Biochemist: The target is a DUF1476 domain-containing protein from Alphaproteobacteria: MTTFDDRKNAFEKKYAHDEEMLFKAVARRNRLVGLWAAELLGKSGSEADAYAKEIVLADLKLPGPDDVIERLEADLGARADAATIRAKLDELLPVAKAQLIAELDDQEG

The starting nanobody, numbered sequentially like the target, is: EVQLVESGGGLVKPGGSLRLSCAASGFTSDDPVMAWFRQAPGKEREFVSAIIIEDLILYADSVKGRFTISRDNAKNSLYLQMNSLRAEDTAVYYCAASEFGNFRPRFNEESMYWGQGTLVTVSS

Predicted starting complex, target first:
């Protein structure tokens, strides 16, 4: 009895942790794509940071899977099209996941 | 059972300060997404500030530079330091949290737990 419950609890904790990790990875990805877009807009320093945070916030407030892409298309205009923005998002998600994993290893190591 | 309990609201004069607290309990996650929202009379609830992760803190434009969100994980508490208060900051302030982020995290009543609110009145 206890052994089965222990295994179930371990799986549930793993899935909950994976969901939190994915949530945090997506937020980081949005910050990274925001910094990329800020560079194209000629922003630097605190302006770039503020822009990136606005991208993260926009995704948190808007329904639908393409909300970040719509915001970035509107802001970037001819500097990047939707296909370029989507490719950048796809590129940055694994980067964001790797950064989070590296940070957790540093905290434990 | 997840619970969020806000405190620290009150009556304050313009230019004054208040510190709101939110005591959280019942979460299984060590680091849930936590946020403050507010609702003025006759208006929709609006975003104030959130901590997504330790180094990603968000503020609404109307409060940037005046409000500071912080968190004490040891006490499972979220705080909002409100400085330079204005009449338009008058609202009920709500603590909100998500125990499990979802793949498309967003701020809405169905994906977050909410506290009961604490009233902040800024008046001469």

Structural biologist: All structures and binding outcomes here are computer predictions, not measurements.

Biochemist: Do S to L at position 98 and R to S at position 106 make this binder stickier?

Structural biologist: Yes, far stickier by prediction, so this becomes the current lead. In CDR3, L98 packs against target F23, where serine had no stable contact, while S106 only grazes target L60, which arginine rested against. Backbone hydrogen bonds appear from binder I57 to target K53, and from binder G101 and N102 to target E19. Covering F23 plausibly helps, but neither substitution is tested alone.

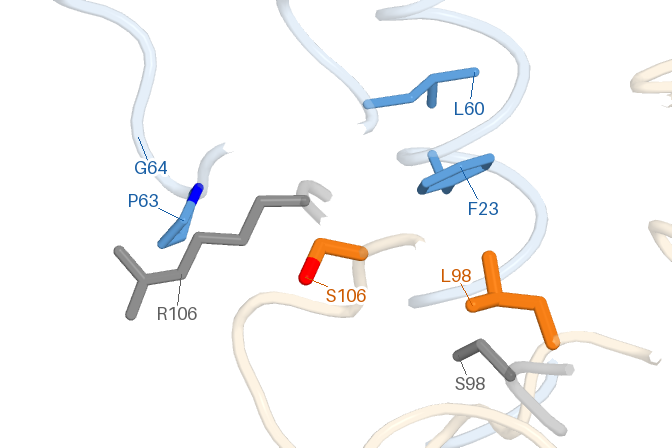
Substitutions S to L at 98 and R to S at 106 near target F23 and L60, with old side chains gray, new ones orange and target residues blue. Dashes in these pictures mark polar contacts in a single prediction; the text goes by what most predictions agree on, which may be fewer bonds.

Biochemist: Rate I to Y at position 52 with L to Y at position 58: positive, negative or null for affinity?

Structural biologist: Strongly negative, the prediction says. In the lead's CDR2, I52 brushes target F23, K24, A27 and L60, and L58 sits against target K53, V56 and L57. Tyrosines may be too bulky there, though the variant has no reliable placement to inspect.

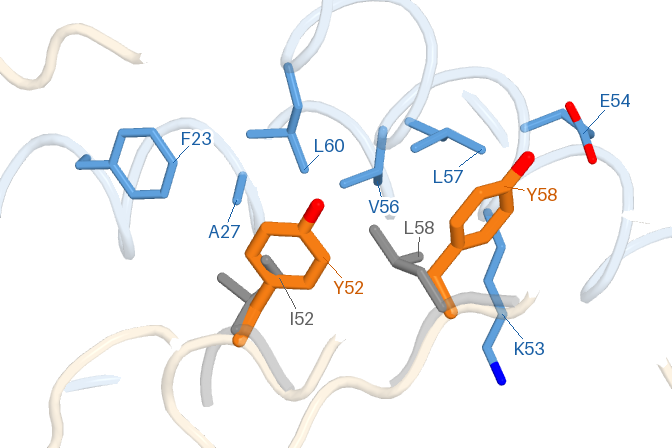
Tyrosines at binder 52 and 58, overlaid on the lead's pose, near target F23, V56 and L57.

Biochemist: Characterise the binding outcome of I to D at position 57 and P to N at position 105.

Structural biologist: Predicted binding is about unchanged, so the lead stays. Binder D57 trades a backbone hydrogen bond to target K53 for a salt bridge. Binder N105 keeps proline's packing against target E19, hydrogen-bonds to it and reaches F23. Binder D31 loses its salt bridge to target K24, perhaps offsetting those gains.

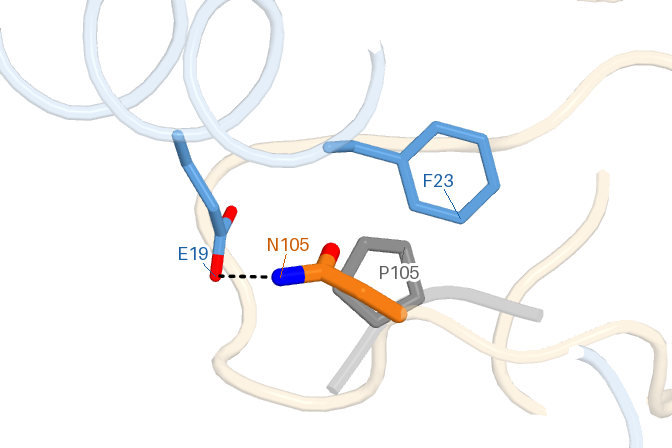
P to N at binder 105, with target E19 and F23.

Biochemist: Do F to W at position 103 and R to F at position 104 make it stickier?

Structural biologist: No, about equally sticky as modelled. Binder 103 loses its backbone hydrogen bond to target E19, and 104 leaves target P63, suggesting these contacts matter little.

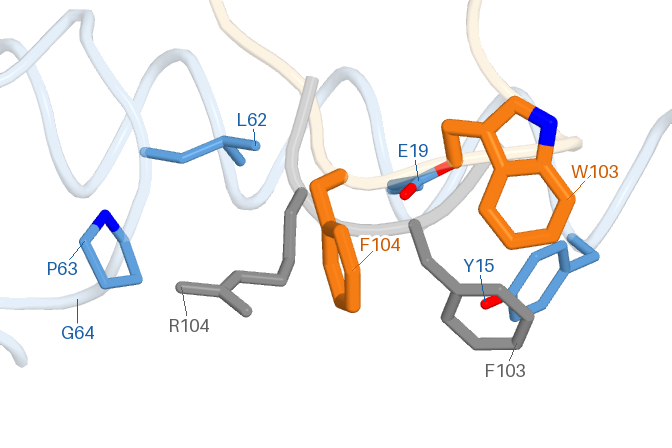
Tryptophan at binder 103 and phenylalanine at 104, near target E19 and P63.

Biochemist: How do you rate S to I at position 29, D to S at 31, F to Y at 100 and S to K at 106?

Structural biologist: Most likely very negative for predicted affinity. Binder K106 gains a salt bridge to target D59, but CDR1 loses its polar bonds to target E20 and K24. Binder Y100 also lacks phenylalanine's contact with target A16. Together, the losses seem to outweigh the gain.

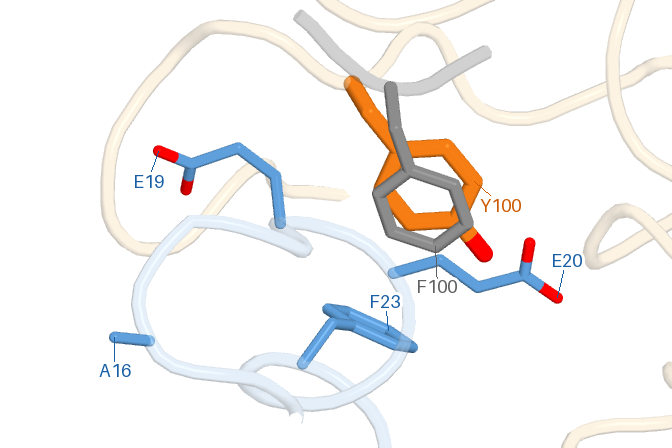
F to Y at binder 100, with target A16, E19, E20 and F23.

Biochemist: Characterise V to T at position 33 with F to Y at position 107.

Structural biologist: Severely impaired binding is predicted, with no dependable pose. In the lead, V33 lies against target F23 and K24, while F107 packs against target L60 and bonds to its backbone. Each substitution introduces a hydroxyl, which may be costly to bury.

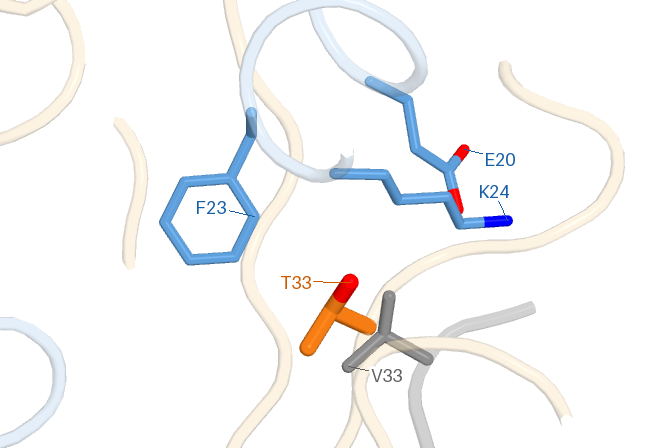
V to T at binder 33, with target E20, F23 and K24.

Biochemist: Is it stickier with I to Y at position 52, D to Y at 55, L to E at 58 and F to M at 100?

Structural biologist: No, it is computed to be far less sticky, and its placement is uncertain. Glutamate puts a charge where binder L58 met the hydrophobic target V56 and L57, and methionine removes the ring lying along target A16, E19, E20 and F23. Either could hurt, as could the tyrosines.

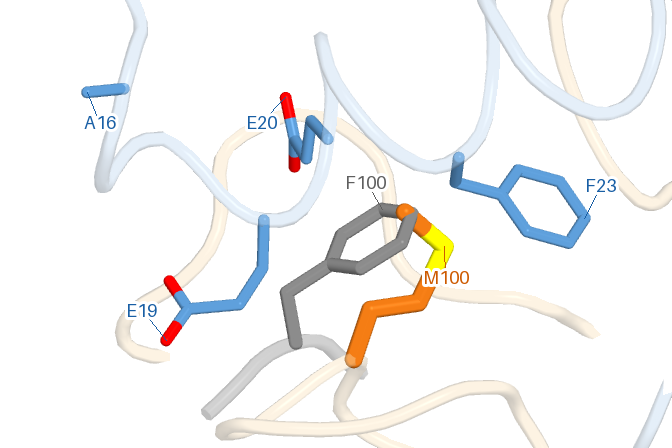
F to M at binder 100, with target A16, E19, E20 and F23.

Biochemist: Rate P to R at position 32 and G to H at position 101.

Structural biologist: Negative, going by the prediction. Binder R32 forms a salt bridge with target E20, which proline only skimmed, but binder S29 loses its hydrogen bond to that glutamate. The backbone bonds from binder 101 and 102 to target E19 also go. The new charge pair apparently cannot compensate.

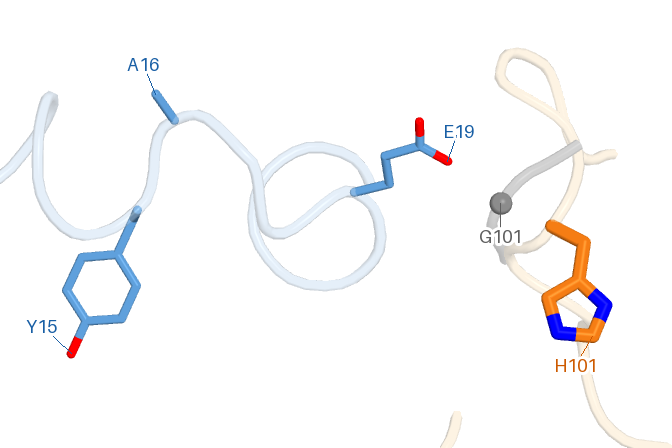
G to H at binder 101, with target Y15, A16 and E19.

Biochemist: Characterise D to N at position 31, I to V at 52, I to Y at 53 and F to I at 107.

Structural biologist: Impaired binding is expected. Binder N31 keeps the backbone bond to target K24 but loses the salt bridge, and binder P105 leaves target E19. Binder Y53 adds contact with target R28, while the binder's V52 and I107 keep the old contacts. These modest changes identify no clear cause.

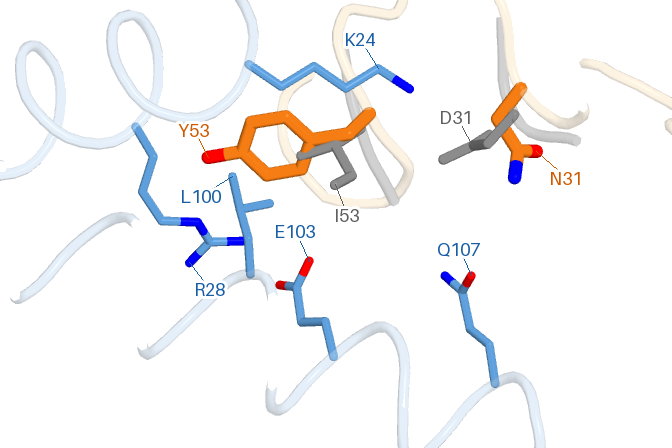
Asparagine at binder 31 and tyrosine at 53, near target K24 and R28.

Biochemist: Do L to V at position 58, F to Y at 100, P to G at 105 and F to L at 107 make it stickier?

Structural biologist: No, much less sticky in the prediction. Binder V58 no longer reaches target L57, binder Y100 loses target A16 and F23, and backbone bonds to target K53 and E19 disappear. Binder F103 and L107 pick up target F23, seemingly not enough. Glycine may also loosen CDR3.

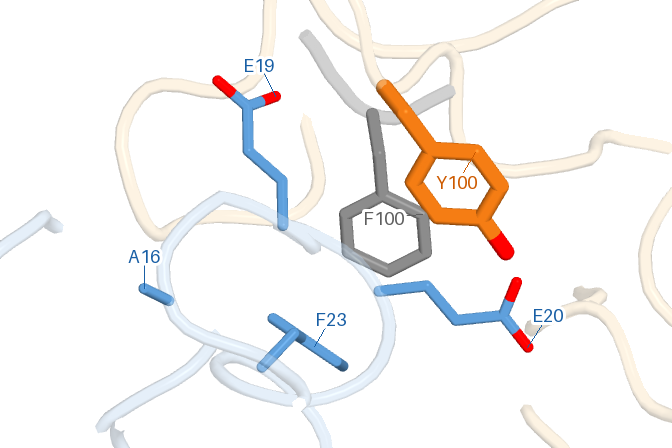
F to Y at binder 100, beside target A16, E19, E20 and F23.

Biochemist: Rate I to F at position 52, I to A at 53, L to Y at 58 and P to H at 105.

Structural biologist: Heavily negative as computed, without a trustworthy pose. Alanine trims the side chain that met target K24, while rings at binder 52, 58 and 105 may crowd the interface.

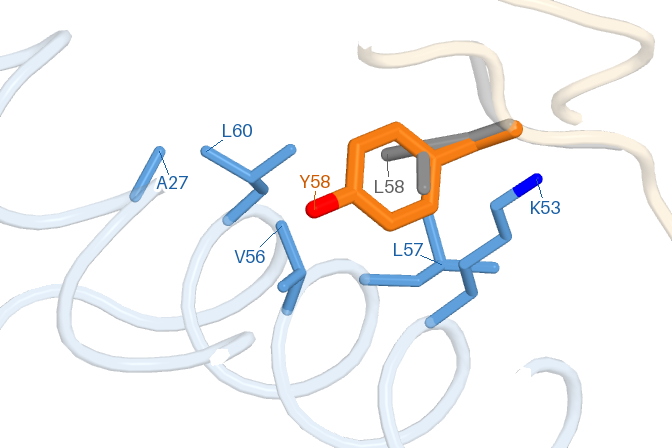
L to Y at binder 58, overlaid on the lead's pose, near target K53, V56 and L57.

Biochemist: Characterise I to R at position 57, F to L at 100, R to F at 104 and P to E at 105.

Structural biologist: Modelled binding is greatly impaired, and the pose shifts. Of phenylalanine's partners, binder L100 retains only target E20, and binder R57 loses the backbone bond to target K53. Repulsion may contribute, since arginine arrives beside that lysine and glutamate replaces a proline that touched target E19.

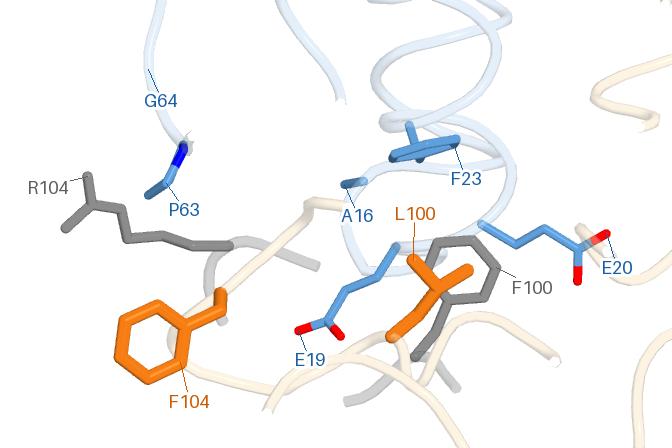
Leucine at binder 100 and phenylalanine at 104, near target E20, F23 and P63.

Biochemist: Is it stickier with G to V at position 101 and F to V at position 107?

Structural biologist: No, it is predicted to be far less sticky, with no settled pose. In the lead, these positions make backbone bonds to target E19 and L60, respectively. Branched valines might distort the loop or cover L60 poorly.

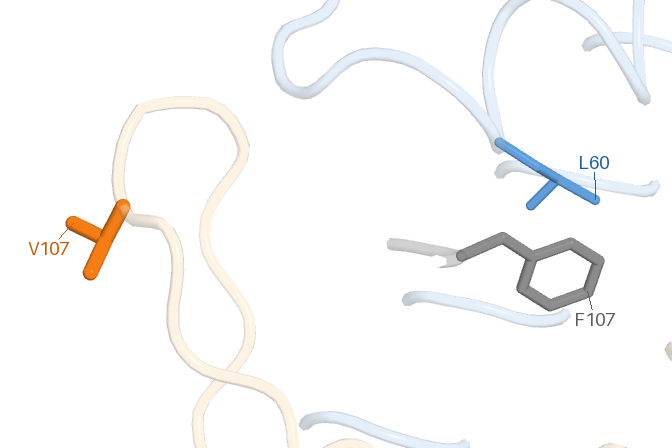
F to V at binder 107, overlaid on the lead's pose, with target L60.

Biochemist: Rate I to L at position 52, L to I at 56, L to G at 58 and S to G at 106.

Structural biologist: Sharply negative, by prediction, and the binder cannot be placed reliably. Glycine removes the side chain covering target K53, V56 and L57. Even the conservative swaps may alter the fit around target A27.

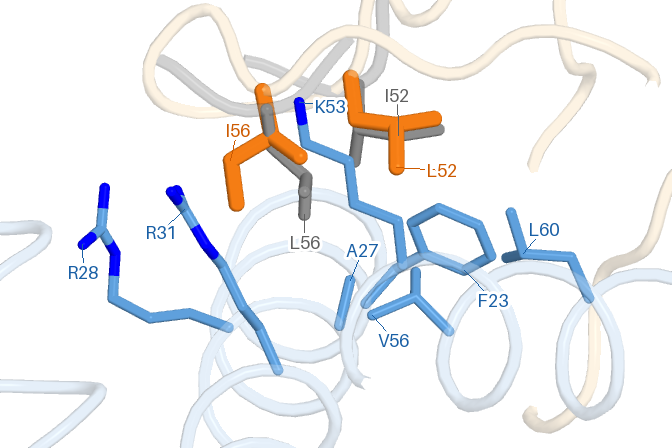
Leucine at binder 52 and isoleucine at 56, overlaid on the lead's pose, near target F23, A27 and V56.

Biochemist: Characterise S to K at position 29, L to W at 58, F to V at 100 and P to V at 105.

Structural biologist: Badly impaired binding is expected, with no convincing pose. Tryptophan may be too large beside target V56 and L57, and valine too small to replace binder F100. The serine that bonded to target E20 is gone too.

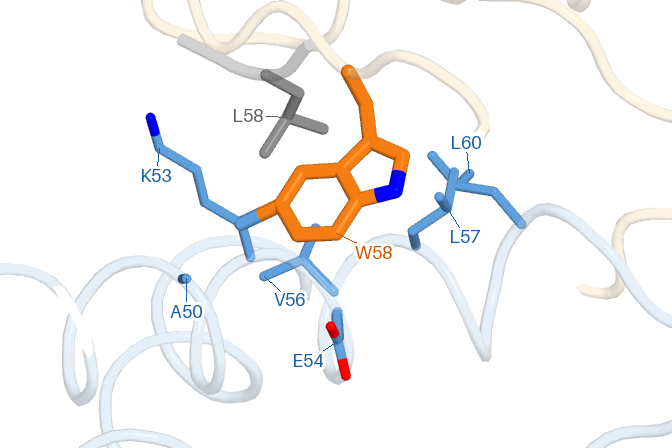
L to W at binder 58, with target K53, V56 and L57.

Biochemist: Do D to N at position 31, G to R at 101, F to P at 103 and S to K at 106 make it stickier?

Structural biologist: Yes, stickier as predicted, and this becomes the current lead. Where serine grazed target L60, binder K106 packs against it, forms a salt bridge with target D59 and hydrogen-bonds to the backbones of D59 and L62. Binder F47 and F107 gain target K61 and L57, respectively. This seems to outweigh losing the salt bridge to target K24 and backbone bonds to target E19. Still, the same lysine appeared in a much poorer variant, so its companions matter.

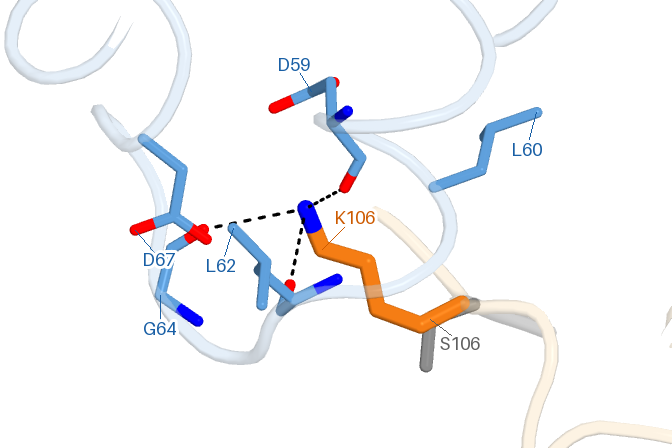
S to K at binder 106, with target D59, L60 and L62.

Biochemist: Rate E to Y at position 54, L to W at 58, F to N at 100 and K to L at 106.

Structural biologist: Very negative for predicted affinity, and the placement is unresolved. Leucine cannot reproduce lysine's polar bonds to target D59 and L62, and the packing from binder L58 and F100 is probably disturbed as well.

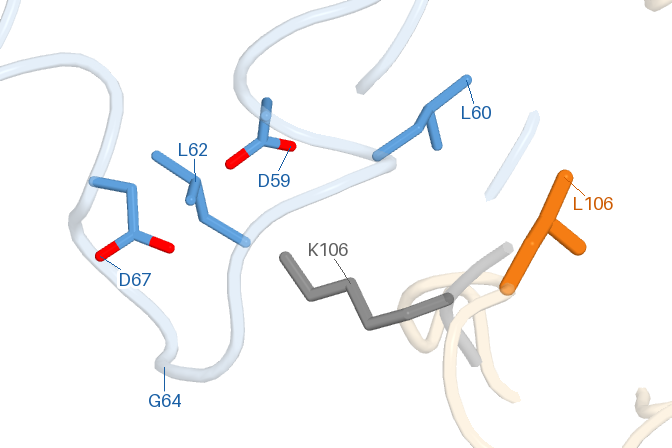
K to L at binder 106, overlaid on the lead's pose, near target D59, L60 and L62.

Biochemist: Which design is best overall?

Structural biologist: The current lead, predicted to bind far better than the start, with a confidently modelled interface. It carries N31, L98, R101, P103 and K106: EVQLVESGGGLVKPGGSLRLSCAASGFTSDNPVMAWFRQAPGKEREFVSAIIIEDLILYADSVKGRFTISRDNAKNSLYLQMNSLRAEDTAVYYCAALEFRNPRPKFNEESMYWGQGTLVTVSS

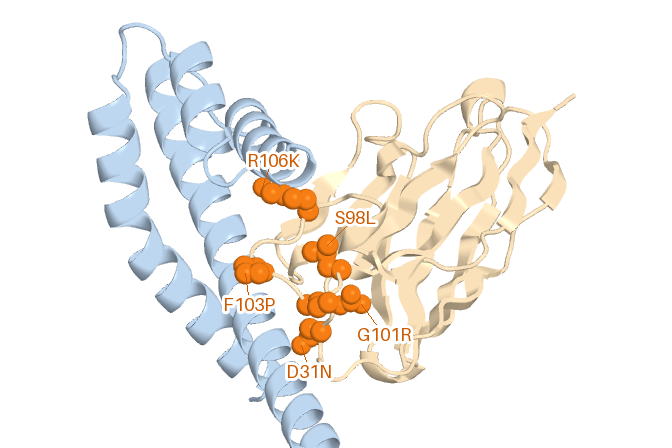
The final complex, target pale blue and binder pale orange, with side chains that differ from the start as orange spheres.

Biochemist: What does this target want from a binder?

Structural biologist: The predictions favor hydrophobic cover for target F23, supplied by binder V33, I52, L98, F100 and P105. They also favor leucine at binder 58 against target K53, V56 and L57, and phenylalanine at 107 against target L57 and L60. Around this packing, the preferred design has polar partners: binder S29 for target E20, binder D55 for target R28, and binder R104 and K106 for target D59.

They argue against replacing binder I52, L58, F100 or F107. Every variant doing so fares worse, although always with other substitutions, so individual blame is uncertain. Avoid especially bulky rings at 52 and 58, and do not expect a new salt bridge to pay for lost packing and hydrogen bonds.